Scientist: What surface does this antibody Fv cover on its target, the chemotaxis protein CheW from Opitutae?

Colleague: Mostly strands and their adjoining loops, where a hydrophobic patch lies beside a cluster of arginines and a glutamate. All structures and binding outcomes here come from a prediction model, not from measurement.

Scientist: The target sequence, possibly one domain of the protein, is: MSSQISQSGDTDSSPSIAGKFLTFLLGSESYGIEVPSIREIIRMQQITPVPKMPEHVRGVINLRGKVIPVIDLRIKLDLPSAEATDKTCVIVLDIKSESNESALLGIVVDAVEEVLNIESDQIEPSPTHLWRKLR

The starting antibody is: VH: QVQLQQSGAELARPGASVKLSCKASGYNFIFQRINWVKQRTGQGLEWIGEIILYNGETYYNEKFKGKATLTADKSSSTAYMQLSSLTSEDSAVYFCTRGGFDIILGFFIADYWGQGTLVTVSA VL: QAVVTQESALTTSPGETVTLTCRSSTGAVTTNNYANWVQEKPDHLFTGLIGGTSNRAPGVPARFSGSLIGDKAALTITGAQTEDEAIYFCALDINNIWVFGGGTKLTVL

Modelled complex:
């Protein structure tokens, strides 16, 4: 059930476009990341563990000389763990700081689906702007 | 329909450079990659490298670093490979392929192949 | 430098089952090598058969199957046909580099 809060006096029957998203799966649930935040999608690689990190930080990978932290969204979202398959991949995000410095972050996902235009009523509210659960 | 249309045959002298093109059309997943593959007669296939058309990022087989330079024009969906300092060892047919990720195939090197570009290097 | 090794040639007969193999110099082939199989017929006619070890491409006959057998990737043709006579290449992802095998010439007599 989609719901768009209408302004008083008029009803807008069409939800606004939230943007272009890459959709991906964690188990059976679909999530999206805004395309401009994505640098590339790479194959699952051997991850080097880093001690004394939060549980959801699986470690680091070396991408063309850059050391990139990799997180496991299943752990962060308290979802069941699963073994890697030939569909498992890493979405590399380009995160800009307020100082305009770029930082790279890898997200392990179960599968990548497609790029879609997503309307605002298809997105569940989220406290983070990096990924969104899709309805 | 996915299509990869390659530029025509090249005849070059040793020491010269050539630039091959590969125009992609049809279904495009924006993070898919254009691979370049070399085939010499009787030598099998060698992967040269890949480029992501969306952002121009490249990965090379170490054997071809300095020999091949991959570039792309996102607006025309065209990938390019420049071969420099040509020798007779560079005489081959060069293919571009569509690779990357597919929900059915997983990660793959090539589901669609261009028609090939013959490069002949002779004195 | 990684080397991917295939049988140089195999001979089979129509109706027989034949298995082509693909070995890596760096160790056992696993699903993380994403084995691909490609068929080459005359005049540089290439067809992708298998990706991700065992995923058959659309339109590829069911007689073609991909798997891991021991330390190798394998392409099995169950009930070979005369049109299956071709050169078969495997490709493995080894440390983010695609490495082709030397190719297997399959003869169907």
């Amino acid at each position: 059930m989609s719901s768009q809060i209408s302004q008083s006096g008029d009803t807008d029957s069409s939800p606004s476009i939230a943007g272009k998203f890459l959709t991906f799966l964690l188990g059976s649930e679909s999530y999206g990341i805004e395309v401009p935040s994505i640098r590339e999608i790479i194959r699952m690689q051997q991850i080097t563990p880093v001690p004394k990190m939060p549980e959801h930080v699986r470690g680091v990978i070396n991408l063309r000389g850059k050391v990139i932290p990799v997180i496991d969204l299943r752990i962060k979202l308290d979802l069941p763990s699963a073994e890697a398959t030939d569909k498992t991949c890493v979405i590399v995000l380009d995160i800009k700081s307020e100082s305009n410095e770029s930082a790279l972050l890898g997200i392990v996902v179960d599968a990548v689906e497609e790029v879609l235009n997503i309307e605002s009523d298809q997105i569940e509210p989220s406290p983070t702007h990096l990924w969104r659960k899709l309805r | 329909q996915v299509q990869l249309q390659q530029s025509g045959a090249e005849l070059a002298r040793p020491g010269a450079s050539v630039k091959l093109s590969c125009k992609a059309s049809g279904y495009n997943f924006i993070f898919q990659r254009i691979n370049w593959v070399k085939q010499r007669t009787g030598q099998g296939l060698e992967w040269i490298g890949e480029i992501i058309l969306y952002n121009g990022e490249t990965y090379y087989n170490e054997k071809f670093k300095g020999k091949a330079t991959l570039t792309a024009d996102k607006s025309s969906s065209t990938a390019y490979m420049q071969l420099s300092s040509l020798t007779s060892e560079d005489s081959a047919v060069y293919f571009c392929t569509r690779g990357g990720f597919d929900i059915i195939l997983g990660f793959f090197i090539a589901d669609y192949w261009g028609q090939g570009t013959l490069v002949t290097v002779s004195a | 430098q990684a080397v991917v090794t295939q049988e140089s040639a195999l001979t089979t007969s129509p109706g027989e089952t034949v298995t082509l193999t693909c070995r890596s110099s760096t160790g056992a082939v696993t699903t993380n090598n994403y084995a691909n199989w490609v068929q080459e017929k005359p005049d540089h006619l290439f067809t992708g058969l298998i990706g991700g070890t065992s995923n058959r491409a659309p339109g590829v006959p069911a007689r073609f199957s991909g798997s891991l057998i021991g330390d190798k990737a394998a392409l099995t043709i169950t009930g070979a046909q005369t049109e299956d006579e071709a050169i078969y290449f495997c490709a493995l992802d080894i440390n983010n580099i695609w490495v082709f095998g030397g190719g297997t010439k399959l003869t169907v007599l």

Numbering is sequential along each chain. H: and L: mark the antibody's heavy and light chains, and unprefixed residues are the target's. What happens with lysine in place of H:Ile104 and tyrosine in place of L:Asn32?

Colleague: H:Ile104, in CDR-H3, hydrogen-bonds to Lys87 through its backbone, while L:Asn32, in CDR-L1, has no stable contact. The mutant is predicted to bind more tightly and becomes the running best. The pose shifts, the lysine keeps the backbone bond, and the tyrosine lies against Met44. Covering that hydrophobic side chain may help, but neither mutation is tested alone.

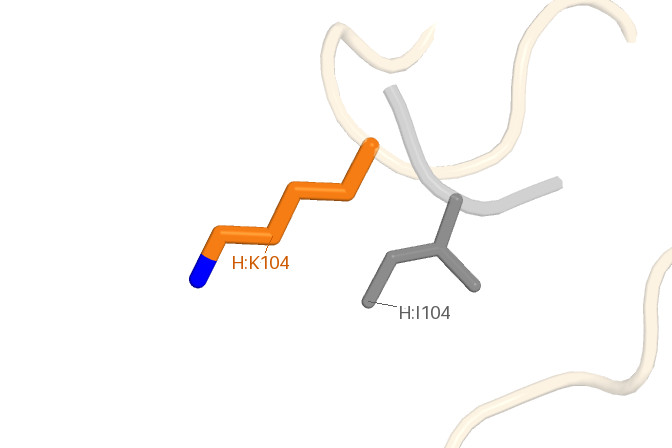
Lysine in place of H:Ile104, with the old binder overlaid on the new pose; close-ups show old side chains gray, new ones orange and target residues blue, though none is near enough here. Throughout, dashed lines are the polar contacts of just the one model drawn; only those that persist from model to model count as bonds in the text.

Scientist: And glycine in place of L:Asn96, in CDR-L3?

Colleague: The asparagine only grazes Arg43 and Gln45. Predicted binding is about the same, so the running best stays. Glycine still brushes Arg43, and the side chain probably contributes little in this pose.

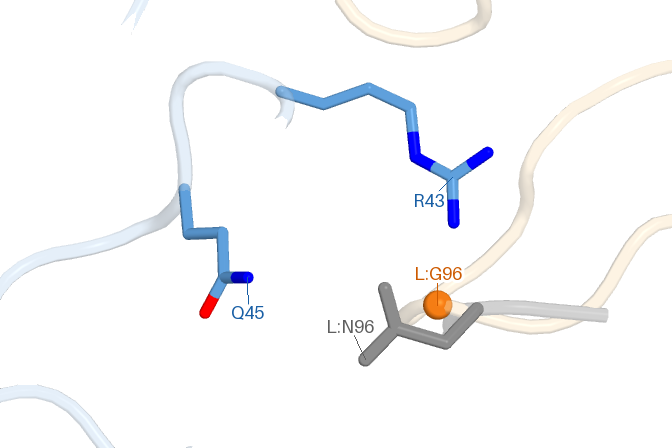
Glycine in place of L:Asn96, with Arg43 and Gln45.

Scientist: What about serine in place of H:Phe101?

Colleague: That CDR-H3 ring rests on Ile41 and Val112. The mutation is predicted to improve binding and is carried forward. Serine has no lasting contact, but the pose moves: H:Phe29 meets Ile41, H:Tyr54 meets Val35, and H:Glu57 lies against Arg39. Meanwhile H:Ile103 loses Glu114, H:Lys104 loses Lys87, and H:Phe107 loses Ile41. Removing the bulky ring may let the other heavy-chain loops settle better.

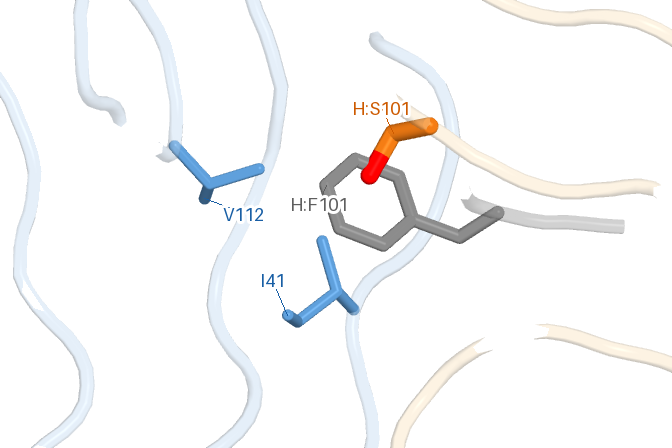
Serine in place of H:Phe101, with Ile41 and Val112.

Scientist: Suppose we put histidine in place of H:Tyr54, glycine in place of L:Asn96 and leucine in place of L:Ile97?

Colleague: H:Tyr54, in CDR-H2, touches Val35. In CDR-L3, L:Asn96 now hydrogen-bonds to Gln45, and L:Ile97 has no regular partner. This mutant is expected to be a stronger binder, and all three mutations join the running best. Histidine keeps Val35, while Arg64 gains a hydrogen bond from the glycine backbone and packing from the leucine. Glycine's flexibility may help the loop fit against Arg64, though the credit cannot be divided.

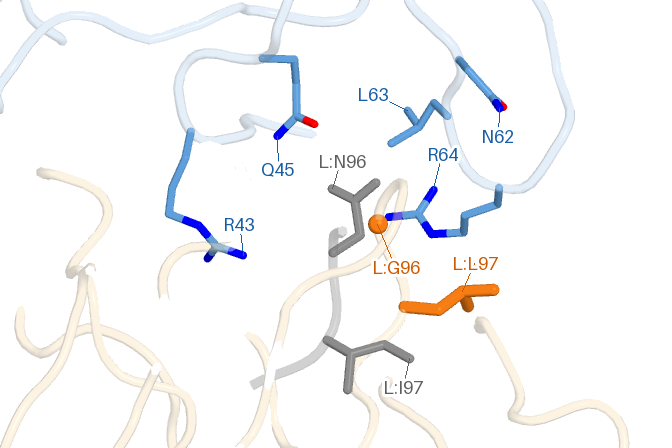
Glycine in place of L:Asn96 and leucine in place of L:Ile97, with Arg43, Gln45, Asn62, Leu63 and Arg64.

Scientist: How about glutamate in place of H:Ile30, leucine in place of H:Asp102 and asparagine in place of H:Phe107?

Colleague: H:Ile30, in CDR-H1, sits on Val115. In CDR-H3, H:Asp102 has no stable contact and H:Phe107 leans on Asp86. Expected affinity hardly changes, and none is kept. Glutamate retains Val115 and adds a salt bridge to Lys20, leucine reaches Val112, and asparagine only skims Asp86. Gains and losses may cancel, or each may be small.

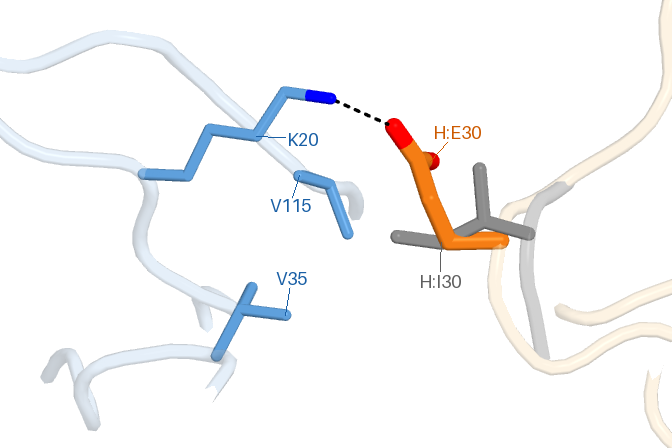
Glutamate in place of H:Ile30, with Lys20, Val35 and Val115.

Scientist: And glutamate in place of H:Ile30 with phenylalanine in place of H:Leu53 and aspartate in place of H:Gly99?

Colleague: H:Ile30 touches Val115, whereas H:Leu53 in CDR-H2 and H:Gly99 in CDR-H3 have no persistent contacts. The mutant is predicted to bind about as tightly, so the running best stands. Glutamate again touches Val115 and pairs with Lys20, the other two remain unengaged, and H:His54 gains a hydrogen bond to the Ile38 backbone. The new polar contacts may only repay the cost of shedding water.

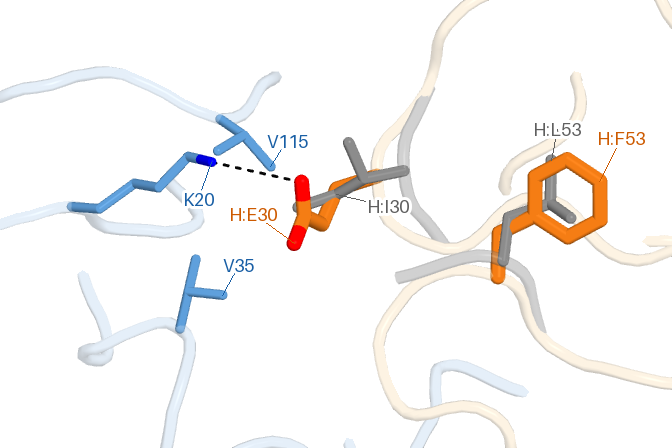
Glutamate in place of H:Ile30 and phenylalanine in place of H:Leu53, with Lys20, Val35 and Val115.

Scientist: What comes of arginine in place of H:Ile52 and histidine in place of L:Tyr34?

Colleague: H:Ile52, in CDR-H2, lies against Glu40. L:Tyr34, in CDR-L1, rests on Arg43 and hydrogen-bonds to the Met44 backbone. The pair is predicted to destabilize the complex greatly and is dropped. Histidine preserves both contacts. The arginine forms a salt bridge with Glu40 but sits near Arg64, H:Arg33 ends up near Arg43, and L:Asn95 loses Asn62 and its backbone bond to Arg64. Crowded positive charge plausibly outweighs the new bridge, although the histidine may share the blame.

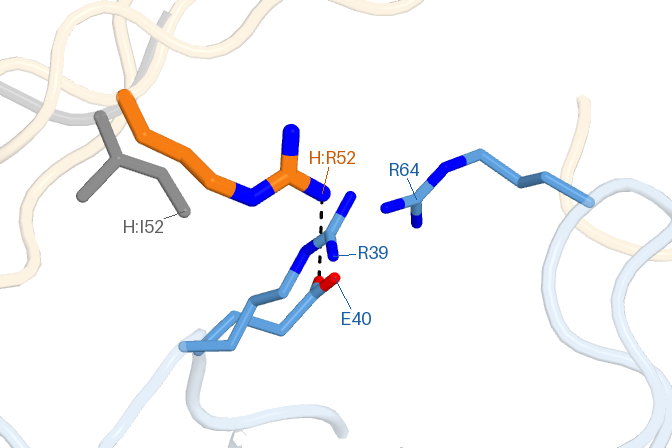
Arginine in place of H:Ile52, with Arg39, Glu40 and Arg64.

Scientist: What does leucine in place of H:Asp102 do alone?

Colleague: The aspartate has no regular partner. Replacing it is predicted to leave binding much the same, and it stays. Leucine reaches Ile41 and Val112, but H:Phe29 loses Leu22 and Ile41, which looks like one hydrophobic contact traded for another.

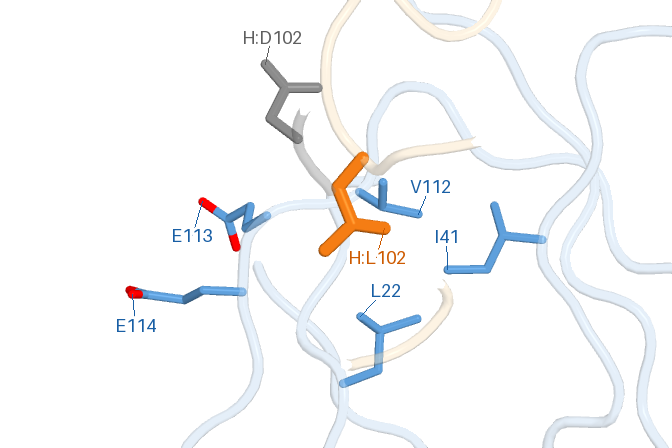
Leucine in place of H:Asp102, the old binder overlaid on the new pose, with Leu22, Ile41, Val112, Glu113 and Glu114.

Scientist: And lysine in place of H:Arg33?

Colleague: This CDR-H1 arginine pairs with Glu40 and hydrogen-bonds to the Ile41 backbone, close to the like-charged Arg64. Affinity is expected to stay level, so arginine remains. Lysine loses the backbone bond but lies against Glu40 and keeps the salt bridge, still near Arg64; H:Glu50 also comes near Glu40. The positive charge seems to matter more than which residue supplies it.

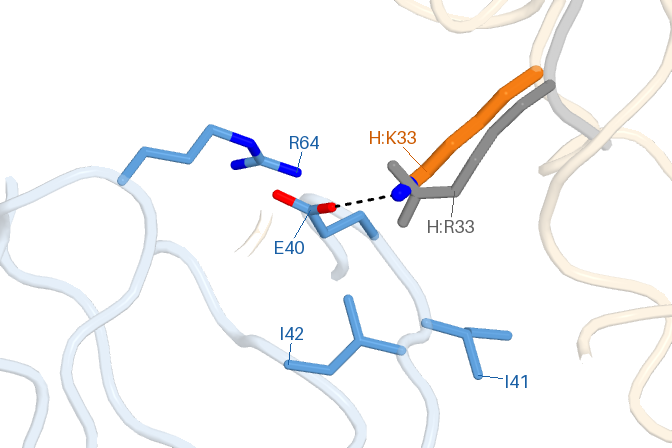
Lysine in place of H:Arg33, with Glu40, Ile41, Ile42 and Arg64.

Scientist: Take methionine in place of H:Tyr59, tryptophan in place of L:Tyr34 and methionine in place of L:Gly96. What follows?

Colleague: H:Tyr59, in CDR-H2, hydrogen-bonds to Glu40 and lies against both it and Arg64. L:Tyr34 holds Arg43 and the Met44 backbone, and the L:Gly96 backbone bonds to Arg64. The complex is predicted to be about as stable, and the running best is unchanged.

H:Met59 keeps only Arg64. Tryptophan retains the tyrosine's contacts and adds packing against Met44 and Asp86, while L:Met96 exchanges the backbone bond for Gln45, Ile61 and Leu63. Arg64 switches its salt bridge from H:Glu50 to H:Glu57 and bonds to the H:Thr58 backbone. Packing is lost between H:Glu57 and Arg39 and between H:Phe107 and Asp86, so the exchanges probably balance.

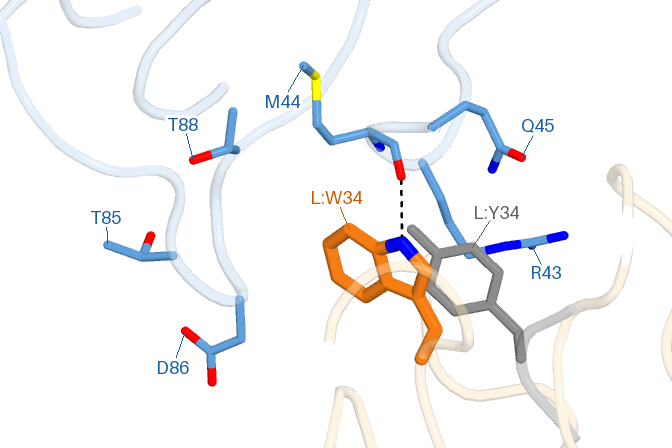
Tryptophan in place of L:Tyr34, with Arg43, Met44, Gln45 and Asp86 among its neighbours.

Scientist: What about methionine in place of H:Phe31, tyrosine in place of H:Glu57 and aspartate in place of H:Tyr59?

Colleague: H:Phe31, in CDR-H1, covers Val35, Ile38 and Ile41. In CDR-H2, H:Glu57 lies along Arg39 in a salt bridge, and H:Tyr59 engages Glu40 and Arg64. This mutant is expected to be a much weaker binder and is set aside. Methionine misses Val35, tyrosine touches Arg39 without pairing its charge, and aspartate keeps Arg64 but puts negative charge beside Glu40. L:Asn95 also loses Asn62, and L:Leu97 loses Arg64. Poorer charge matching is a likely cause, though no mutation is isolated.

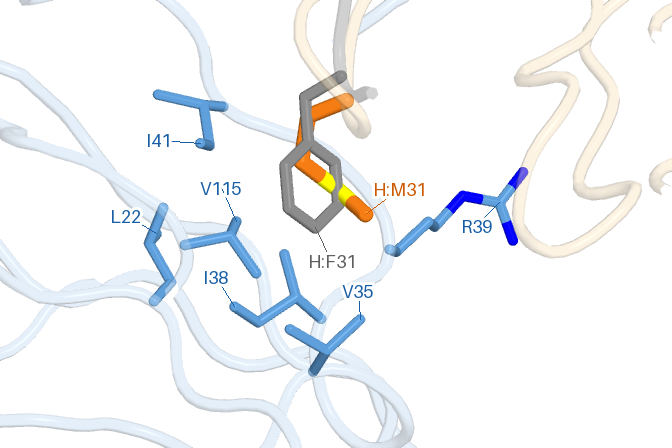
Methionine in place of H:Phe31, with Leu22, Val35, Ile38, Arg39, Ile41 and Val115.

Scientist: And aspartate in place of H:Glu57?

Colleague: Glutamate offers Arg39 both packing and a salt bridge. The mutation is predicted to impair binding, so glutamate stays. Aspartate keeps the bridge but loses the packing, and H:Tyr59 stops resting against Glu40. With the charge unchanged, glutamate's extra methylene appears to matter.

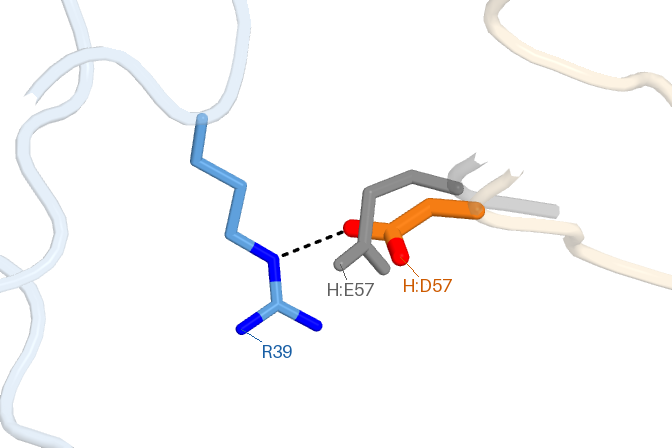
Aspartate in place of H:Glu57, with Arg39.

Scientist: How does aspartate in place of H:Gly99 fare by itself?

Colleague: The glycine has no lasting target contact. Predicted binding is essentially unaltered, and the mutation is left behind. Aspartate finds no partner either, which probably explains the indifference.

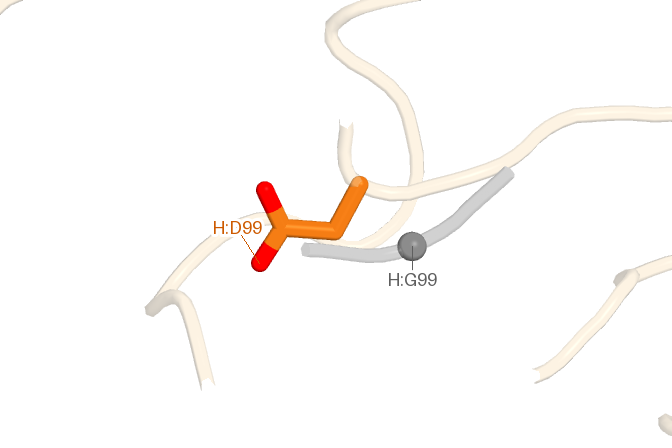
Aspartate in place of H:Gly99, with no target residue near enough to draw.

Scientist: What happens with valine in place of H:Phe31, aspartate in place of H:Leu105 and tryptophan in place of L:Asp93?

Colleague: H:Phe31 covers Val35, Ile38 and Ile41; H:Leu105, in CDR-H3, covers Ile41 and Ile42; and L:Asp93, in CDR-L3, pairs with Arg43. Together the mutations are expected to reduce affinity sharply, and none is kept. No reliable binding arrangement emerges, so new contacts cannot be described. Shrinking a hydrophobic anchor, putting charge against isoleucines and removing a salt bridge could each contribute.

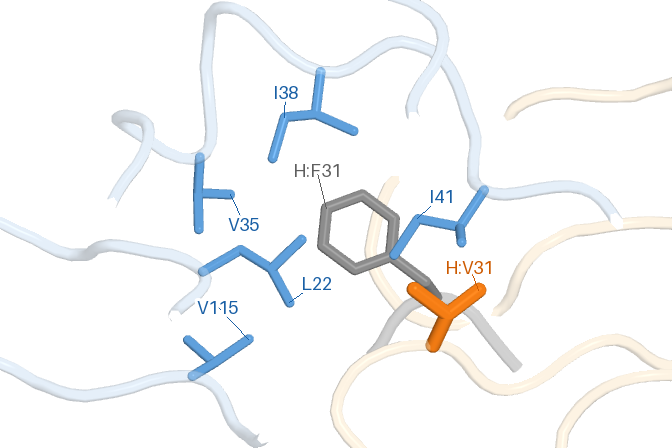
Valine in place of H:Phe31, the mutant overlaid on the earlier pose, with Leu22, Val35, Ile38, Ile41 and Val115.

Scientist: And threonine in place of H:Asn28 with glutamate in place of H:Ile30?

Colleague: Of these CDR-H1 residues, only H:Ile30 has a stable contact, with Val115. The mutant is expected to be a comparable binder, so the running best holds. Threonine stays unengaged, glutamate keeps Val115 without the Lys20 bridge, and H:Phe107 picks up Arg43. Glutamate's carbon stem apparently serves Val115 about as well as isoleucine does.

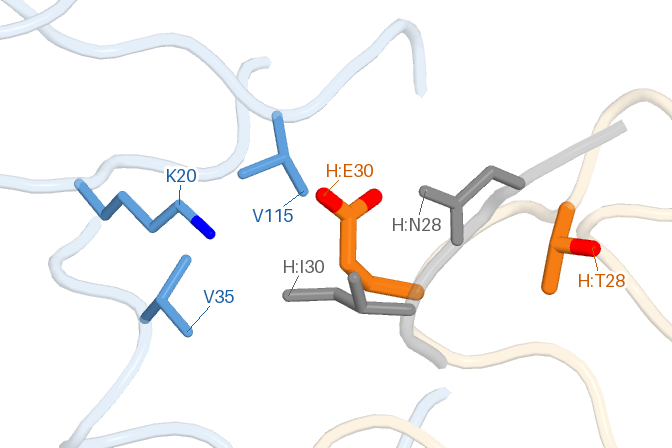
Glutamate in place of H:Ile30 and threonine in place of H:Asn28, with Lys20, Val35 and Val115.

Scientist: What about leucine in place of H:Phe107?

Colleague: The ring leans on Asp86. The mutation is predicted to have little effect on binding and is not adopted. Leucine rests on Arg43 instead, suggesting that the aromatic contact is replaceable.

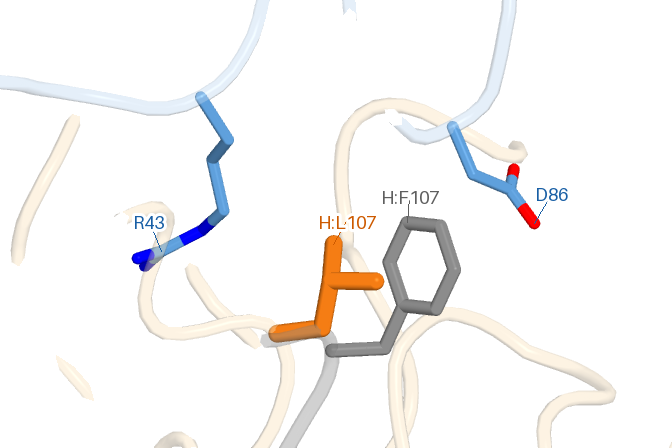
Leucine in place of H:Phe107, with Arg43 and Asp86.

Scientist: And aspartate in place of H:Glu57, leucine in place of H:Ile103 and arginine in place of H:Lys104?

Colleague: H:Glu57 packs and pairs with Arg39. In CDR-H3, H:Ile103 spans Val112, Glu113 and Glu114, while H:Lys104 grazes Lys87 and Val112. The mutant is predicted to bind more weakly and is discarded. Aspartate keeps only the salt bridge, leucine only Glu113, and arginine merely brushes Asp86. H:Tyr59 loses its packing against Glu40, and L:Gly96 its bond to Arg64. The aspartate is unfavorable alone and may account for this, leaving the other two uncertain.

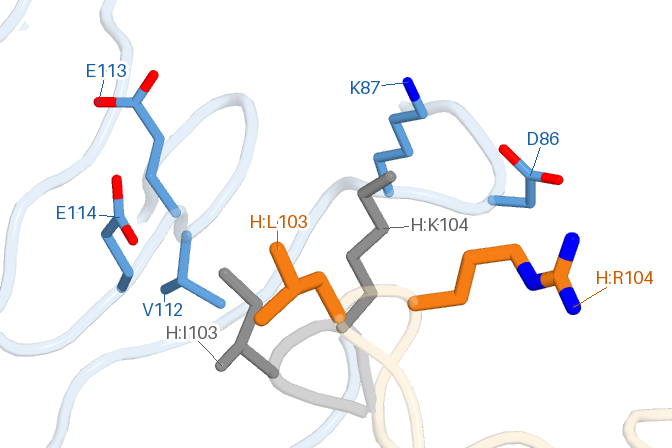
Leucine in place of H:Ile103 and arginine in place of H:Lys104, with Asp86, Lys87, Val112, Glu113 and Glu114.

Scientist: Which design is best overall?

Colleague: The one carrying H:His54, H:Ser101, H:Lys104, L:Tyr32, L:Gly96 and L:Leu97. It is expected to be a far stronger binder than the starting antibody, with moderate confidence in its modelled interface. Its sequence is: VH: QVQLQQSGAELARPGASVKLSCKASGYNFIFQRINWVKQRTGQGLEWIGEIILHNGETYYNEKFKGKATLTADKSSSTAYMQLSSLTSEDSAVYFCTRGGSDIKLGFFIADYWGQGTLVTVSA VL: QAVVTQESALTTSPGETVTLTCRSSTGAVTTYNYANWVQEKPDHLFTGLIGGTSNRAPGVPARFSGSLIGDKAALTITGAQTEDEAIYFCALDINGLWVFGGGTKLTVL

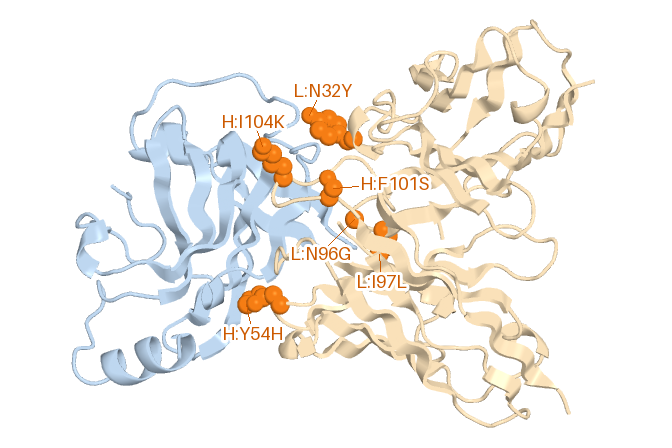
The whole final complex, with the target pale blue, the binder pale orange and side chains that differ from the start as orange spheres.

Scientist: So what does this target want from a binder?

Colleague: The predictions favor hydrophobic side chains around Ile41, supplied by H:Phe29, H:Phe31 and H:Leu105, with H:Ile103 beside Val112. Next to these they favor matched charges: full-length H:Glu57 for Arg39, H:Arg33 or a lysine for Glu40, L:Asp93 for Arg43 and H:Glu50 for Arg64. The preferred design also sets L:Tyr32 and L:Tyr34 around Met44, fits L:Gly96 and L:Leu97 against Arg64, and has small H:Ser101 where a ring would fare worse.

They argue against shortening H:Glu57 and, less certainly because those mutations come in groups, against crowding positive charge near Arg64, replacing H:Tyr59 with an acid beside Glu40, or stripping the hydrophobic anchors and the Arg43 salt bridge. An added contact alone, such as a bridge to Lys20, does not ensure better predicted binding.